# Fitting a minibinder to a hydrophobic helical surface

How can a small protein cover an oily surface that also holds charged groups? The site on this target, a DUF1311 domain-containing protein from Rhodobacterales, mixes methionine, leucine, isoleucine and phenylalanine with glutamate and histidine, mostly on helices. A binder has to bury the hydrophobic side chains without leaving polar ones short of partners. All structures and effects described here come from computer prediction rather than measurement.

Target sequence: MTQSAMNACAHEAWVKADEDLNDTYAWAMDRANSMSEETAEALRTAQRAWIPYRDAACEAEGILFEGGSIQPLIVYTCLEHLTRQRTEEMRAVYEMN

Starting binder, 63 residues: MTKEEKKEEIAEEIDEYIEEIEESGDGDEAAMKAAIFGKFYHRVLPYSDSPHEAYELIMERLQ

A model of the two together, with the target as the first chain:
């Protein structure tokens, strides 16, 4: 039962990371809009391109473990990793110092 | 620092993190293992010969 429970916990960790990114994106979009419509549209375009990249990259990582109960753990861990990384990148670009 | 030395350094960090969780945690083993895996897997990957090696390095510490 340990592997199935680990997979579920990893999924929850990614859901949490996704929520944090959504909050960061809303904040970043507010800042981008205050600069210009062009700035906001550029961020929106970048994020729309990033989502399918995230899904494809993590599917590719998971395939290296295909056919086993470990594969979902790898996929969710990758999704969480890229999502937290995206949050940090977005904060760095749009944060006022 | 060699790849082997980096893996040993990360393994020590994993052990320290397990100790911290065990001080505060009780018995949700799956949540603890998932949190450790999530925290360290991509950190150990660059120093591993394969993703399977990275997975095994972490899982060995979780035994």
């Amino acid at each position: 039962m340990t592997q199935s429970a680990m997979n579920a916990c990893a999924h929850e960790a990614w859901v949490k990371a996704d929520e944090d990114l959504n909050d960061t994106y809303a904040w970043a979009m507010d800042r981008a809009n205050s600069m210009s419509e062009e700035t906001a549209e550029a961020l929106r375009t970048a994020q729309r391109a990033w989502i399918p990249y995230r899904d494809a990259a993590c599917e590719a990582e998971g395939i290296l473990f295909e056919g086993g109960s470990i594969q979902p753990l790898i996929v969710y861990t990758c999704l969480e990793h890229l999502t937290r990384q995206r949050t940090e990148e977005m904060r760095a670009v749009y944060e006022m110092n | 620092m060699t790849k082997e030395e980096k893996k040993e350094e990360i393994a020590e960090e994993i052990d320290e993190y397990i100790e911290e969780i065990e001080e505060s945690g009780d018995g949700d083993e799956a949540a603890m293992k998932a949190a450790i895996f999530g925290k360290f897997y991509h950190r150990v990957l660059p120093y591993s010969d394969s993703p399977h090696e990275a997975y095994e390095l972490i899982m060995e510490r979780l035994q």

At the outset, the binder's helix 2 runs from the target's A5, M6 and C9 across L73, I74 and T77 to H81, with binder H42 hydrogen-bonded to target E61. Helix 3 covers the target's L64, F65 and I70 and also reaches M6. Each candidate is compared with the parent sequence, the best design up to that point, and every replacement is in the binder.

## The central hydrophobic patch

What happens with F37L, in the middle of helix 2?

Prediction: The candidate comes out behind. F37 lies against the target's L73, I74 and T77, whereas leucine reaches only L73. Binder A30 gains a contact with target M6, but that apparently does not make up for losing the broad aromatic ring.

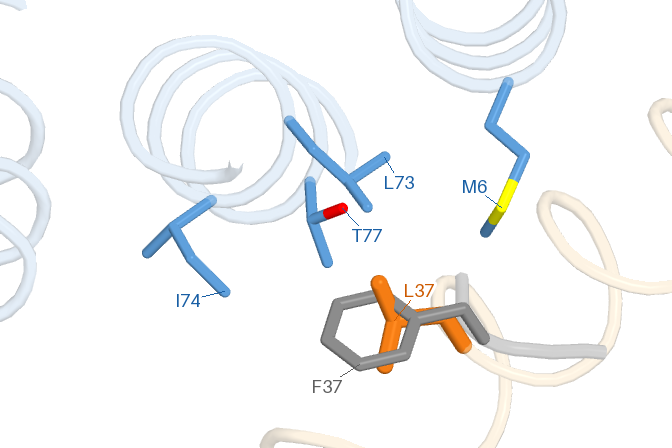
F37L near target M6, L73, I74 and T77, with the old side chain in gray, the new one in orange and target residues in blue. The close-ups each come from a single predicted structure, whose polar contacts are dashed; the text goes by what most predictions agree on, which may be fewer bonds.

What do K33V in helix 2 and Y55I in helix 3 do together?

Prediction: The pair is computed to be favorable, and both replacements enter the parent sequence. V33 keeps the lysine's contact with target M6 without bringing a charge. I55 keeps the tyrosine's contacts with target F65 and I70 and adds I74.

Elsewhere, binder A30, A34 and H42 gain packing against target M6, A10 and E61, respectively, while F37 loses I74 and T77, and M59 loses M6. Compact hydrophobic side chains may let the helices settle differently, but neither replacement can be credited alone.

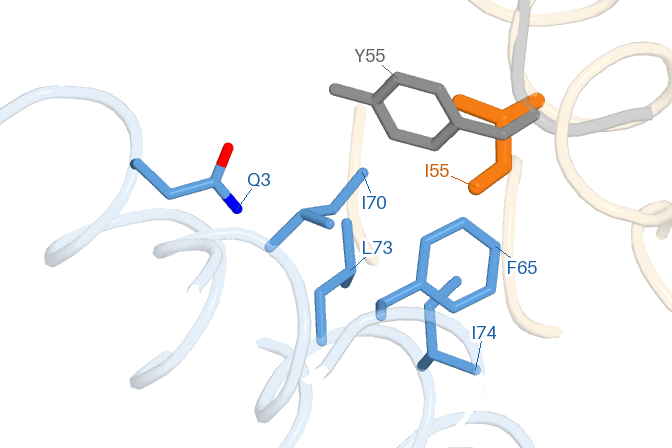
Y55I with target F65, I70, L73 and I74.

## Helix 2 opposite the target's first helix

How does A34M fare?

Prediction: It is expected to diminish binding greatly. A34 rests against the target's C9 and A10, and with methionine there the binder has no reliable placement. The helices probably approach too closely here to admit a long side chain.

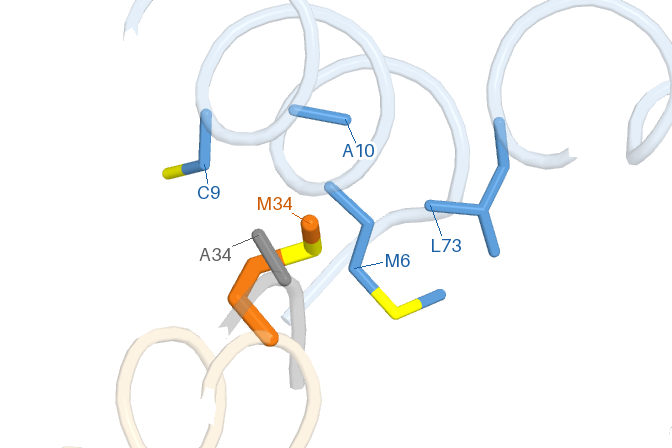
A34M with target M6, C9, A10 and L73.

What about V33F, one position earlier?

Prediction: This candidate falls far behind. Phenylalanine touches target M6 just as valine does, so the contacts alone do not explain the drop. A rigid ring may be too bulky for the space beside the methionine.

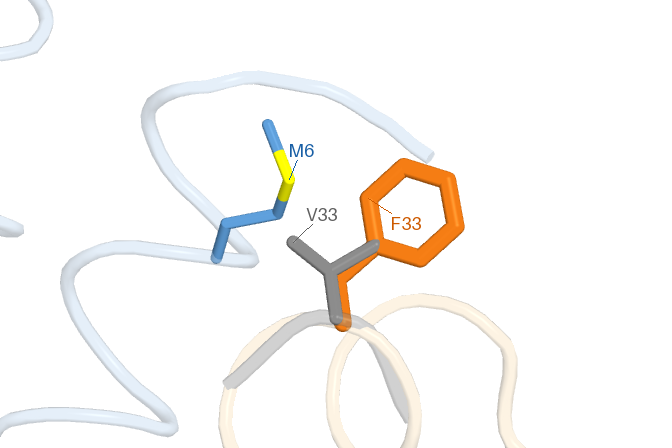
V33F beside target M6.

## The surface around target I74 and F65

What is the effect of combining Y41W in helix 2 with P51V in helix 3?

Prediction: The combination is computed to be highly unfavorable. In the parent sequence, Y41 covers the target's I74 and T77 and P51 meets F65, but the candidate has no dependable bound arrangement. Tryptophan could crowd the interface, or losing proline could alter the start of helix 3; the two effects cannot be separated.

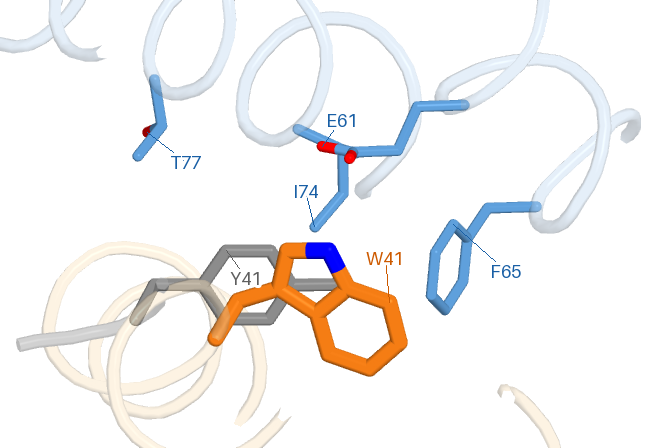
Y41W with target E61, F65, I74 and T77.

And Y41F on its own?

Prediction: Binding is predicted to diminish sharply. The ring still lies against the target's I74 and T77, so the contacts offer no explanation. Since the only chemical difference is the hydroxyl, that group seems to matter, perhaps through a polar interaction, although no partner is identified.

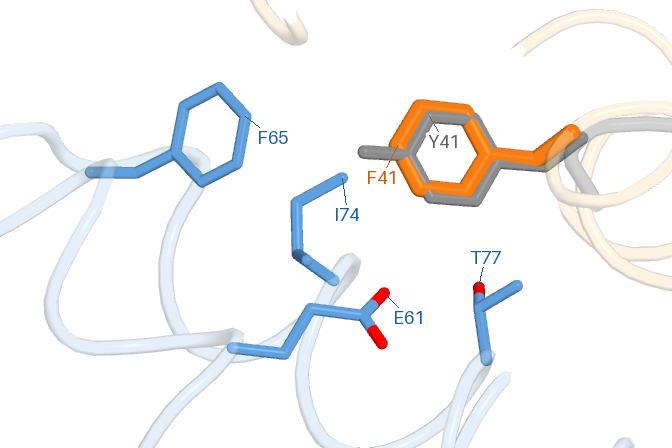
Y41F with target E61, F65, I74 and T77.

## The start of helix 2 and its central ring

What does A31E change?

Prediction: The candidate comes out about level, and the parent sequence stays. Alanine only grazes target C9, while glutamate makes fuller contact. This position probably lies at the rim, where a charged tip can remain in water and extra contact adds little.

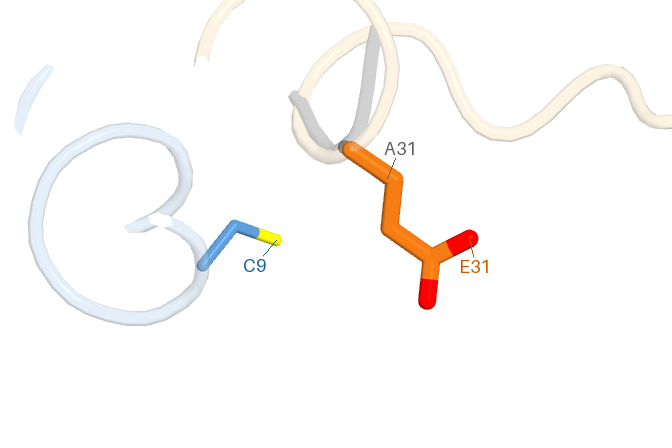
A31E beside target C9.

How do A30S and F37Y fare as a pair?

Prediction: They are computed to be unfavorable. S30 retains the contacts with target A5 and M6, and Y37 retains L73. Each replacement adds a hydroxyl beside hydrophobic residues, which could cost hydration without supplying a hydrogen bond, but either one might be responsible.

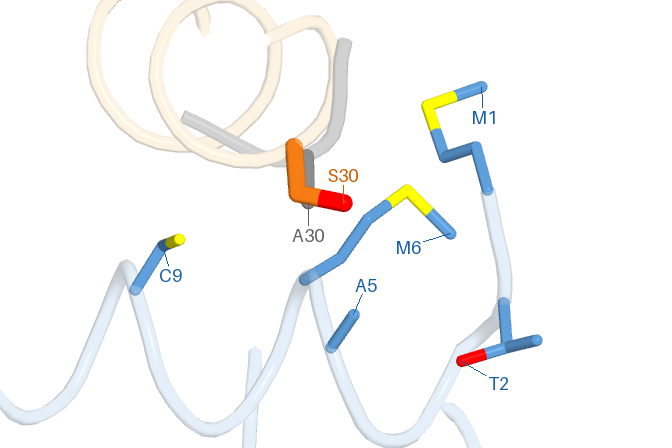
A30S with target M1, A5, M6 and C9.

## Where helices 2 and 3 meet the target

What follows from I55V, which shortens the side chain by one carbon?

Prediction: It is expected to boost binding, and V55 joins the parent sequence. Valine keeps the target's F65 and I70 but gives up I74. Binder H52 gains a hydrogen bond to the backbone of target L64, while H42 loses its packing against E61 but keeps the hydrogen bond. The smaller residue may let helix 3 sit where H52 can reach that backbone.

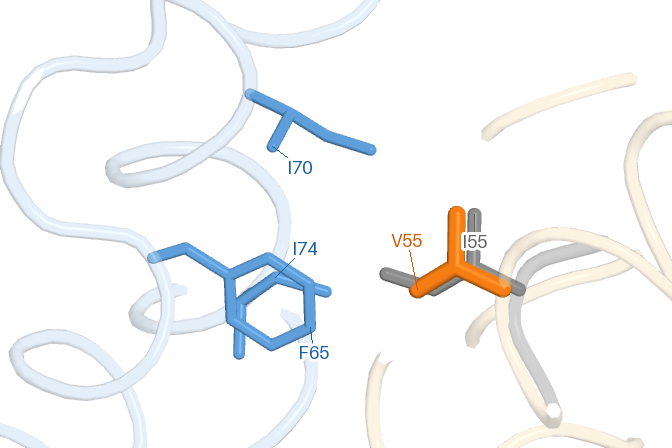
I55V with target F65, I70 and I74.

How does F37L behave with V55 in place?

Prediction: It comes out behind the new parent sequence. Both phenylalanine and leucine touch target L73 here, but binder V55 loses its contact with target I70. The ring may therefore help position the neighboring helix as well as cover the target.

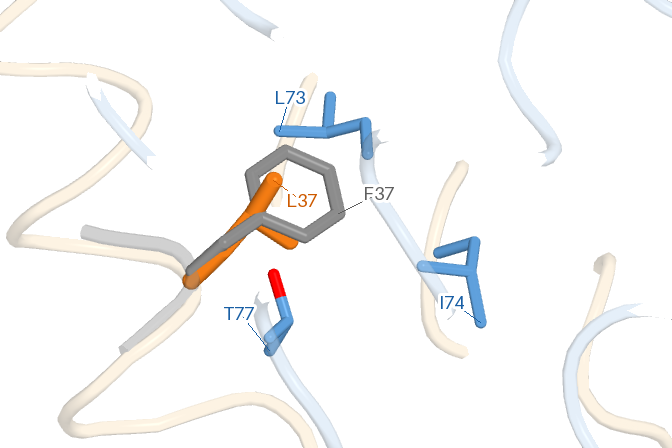
F37L with target L73, I74 and T77.

What happens when Y41F is paired with P51R?

Prediction: The pair is computed to be strongly unfavorable. Y41 covers target I74 and T77 and P51 covers L64 and F65 in the parent sequence, whereas the candidate's placement is uncertain. Arginine brings a charge to a hydrophobic spot, but Y41F alone is already very costly in an earlier parent, so the share due to P51R is unknown.

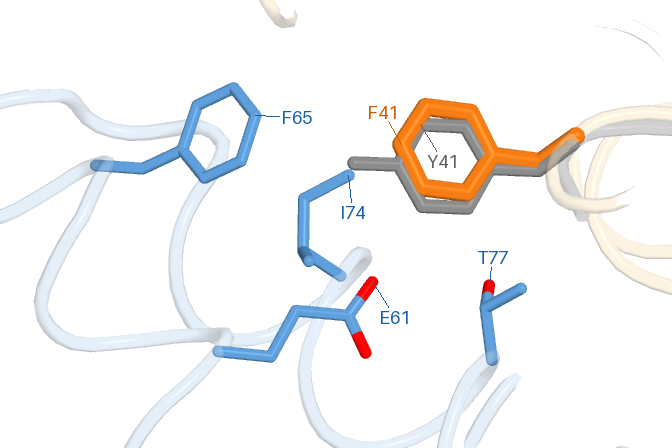
Y41F with target E61, F65, I74 and T77.

## Helix 2 from target M1 to L73

What do A30L and F37N do together?

Prediction: They are expected to diminish binding severely. A30 normally nestles against target A5 and M6, and F37 against L73, but this candidate yields no trustworthy complex. Leucine may overfill a tight space, and asparagine puts a polar amide opposite an oily side chain. Either could be enough.

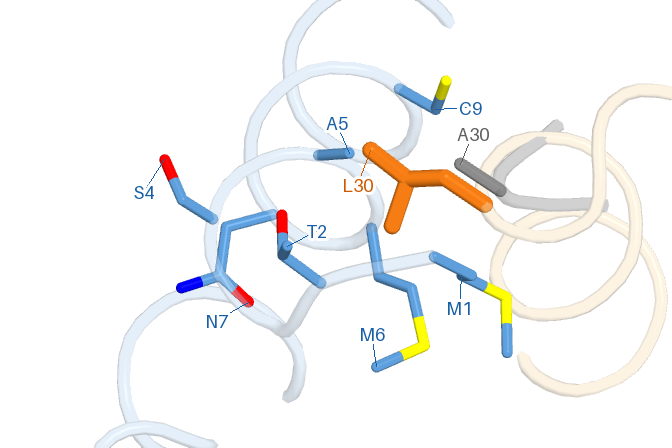
A30L, with the variant laid onto the parent's pose, near target M1, A5, M6 and C9.

How does the combination of E29M and V33L compare?

Prediction: It comes out behind. Binder E29 and V33 both touch target M1. M29 has no lasting contact with the target, and L33 keeps only M6. Although F37 regains target I74, losing hold of M1 may outweigh that gain, and the blame cannot be assigned to one replacement.

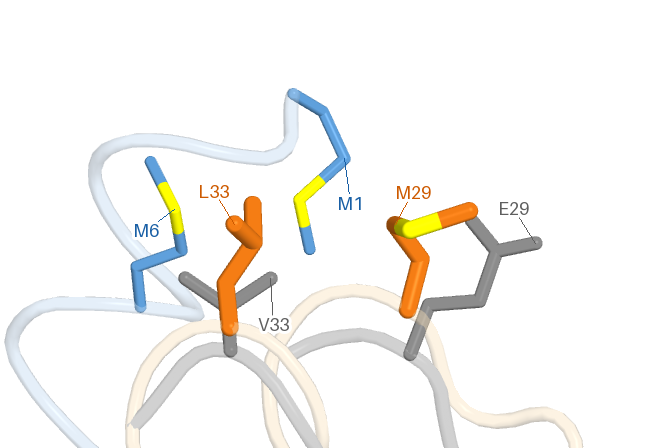
V33L and E29M with target M1 and M6.

## Helix 1 and the flanks of helix 2

What is the effect of Y17L in helix 1?

Prediction: Computed binding is essentially unchanged, so the replacement is not kept. Neither tyrosine nor leucine makes steady contact with the target, which probably explains the indifference.

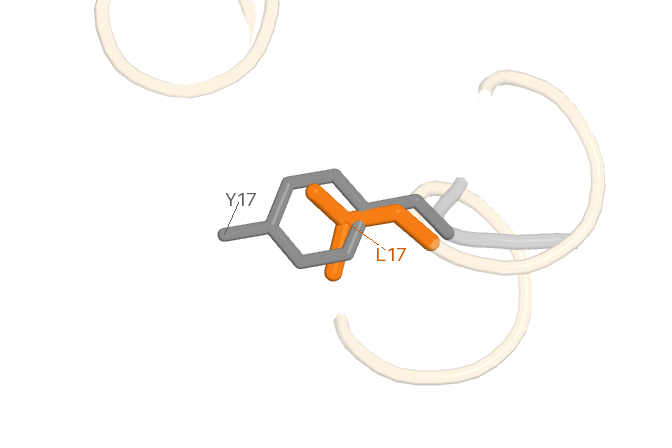
Y17L, with no target residue close enough to be drawn.

What does G38A do in helix 2?

Prediction: The effect is about neutral, and the parent sequence keeps its glycine. Both residues merely brush the target's T77 and E80. Alanine generally suits a helix better, but its methyl group seems to find little to cover here.

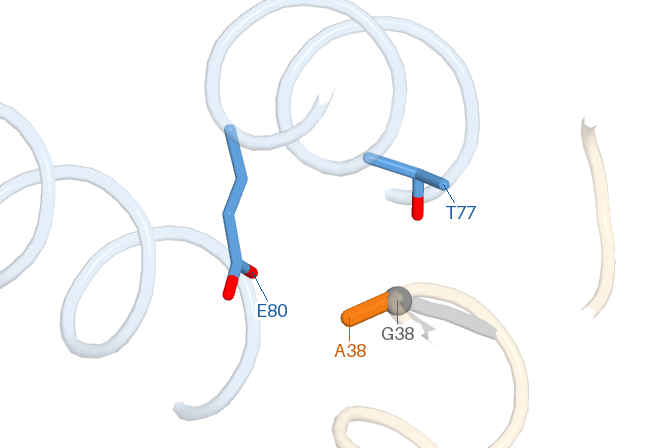
G38A with target T77 and E80.

How does E29D fare alongside F37L?

Prediction: The candidate is computed to be unfavorable. D29 still touches target M1 and L37 still touches L73, while binder V55 loses target I70. F37L alone gives the same loss of contact and also falls behind, so it may account for the result without any effect from aspartate.

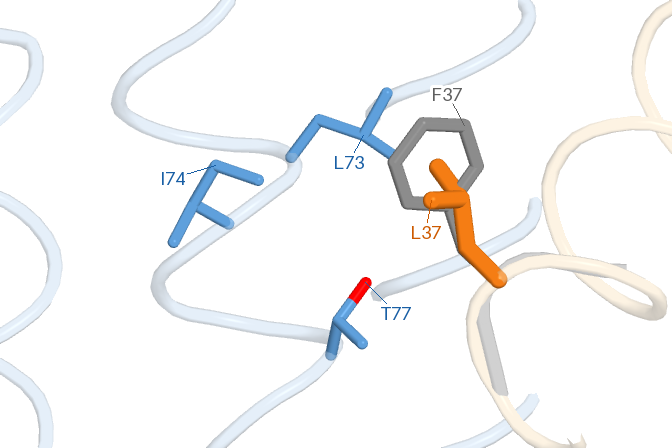
F37L with target L73, I74 and T77.

## The whole interface

The best design carries K33V and Y55V, the latter reached by way of isoleucine. It comes out ahead of the starting binder in the prediction, and its interface is modelled with confidence.

Final binder: MTKEEKKEEIAEEIDEYIEEIEESGDGDEAAMVAAIFGKFYHRVLPYSDSPHEAVELIMERLQ

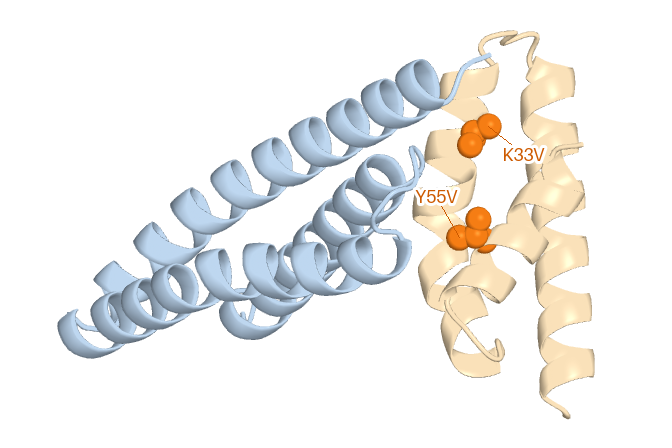
The final complex, with the target in pale blue, the binder in pale orange and side chains that differ from the start as orange spheres.

## What this target wants from a binder

The predictions favor compact side chains opposite the target's first helix: binder A30 against A5 and M6, V33 against M1 and M6, and A34 against C9 and A10. Farther along helix 2, they favor phenylalanine at 37 over target L73 and tyrosine, with its hydroxyl, at 41 over I74 and T77. Binder H42, never varied, hydrogen-bonds to target E61 and lies against T77, C78 and H81.

On helix 3, the modelled preference is for a small branched residue at 55, with valine ahead of isoleucine against target F65 and I70. Binder P51 and H52 complete the cover of L64 and F65, with H52 hydrogen-bonded to the L64 backbone, though neither is varied alone.

The clearest things to avoid, by these predictions, are bulk at binder positions 33 and 34, leucine at 37 and phenylalanine at 41. Polar residues at 37 and replacements at 30 or 51 also fall behind, but are tested only in pairs. The replacements tried at 17, 31 and 38 make little computed difference.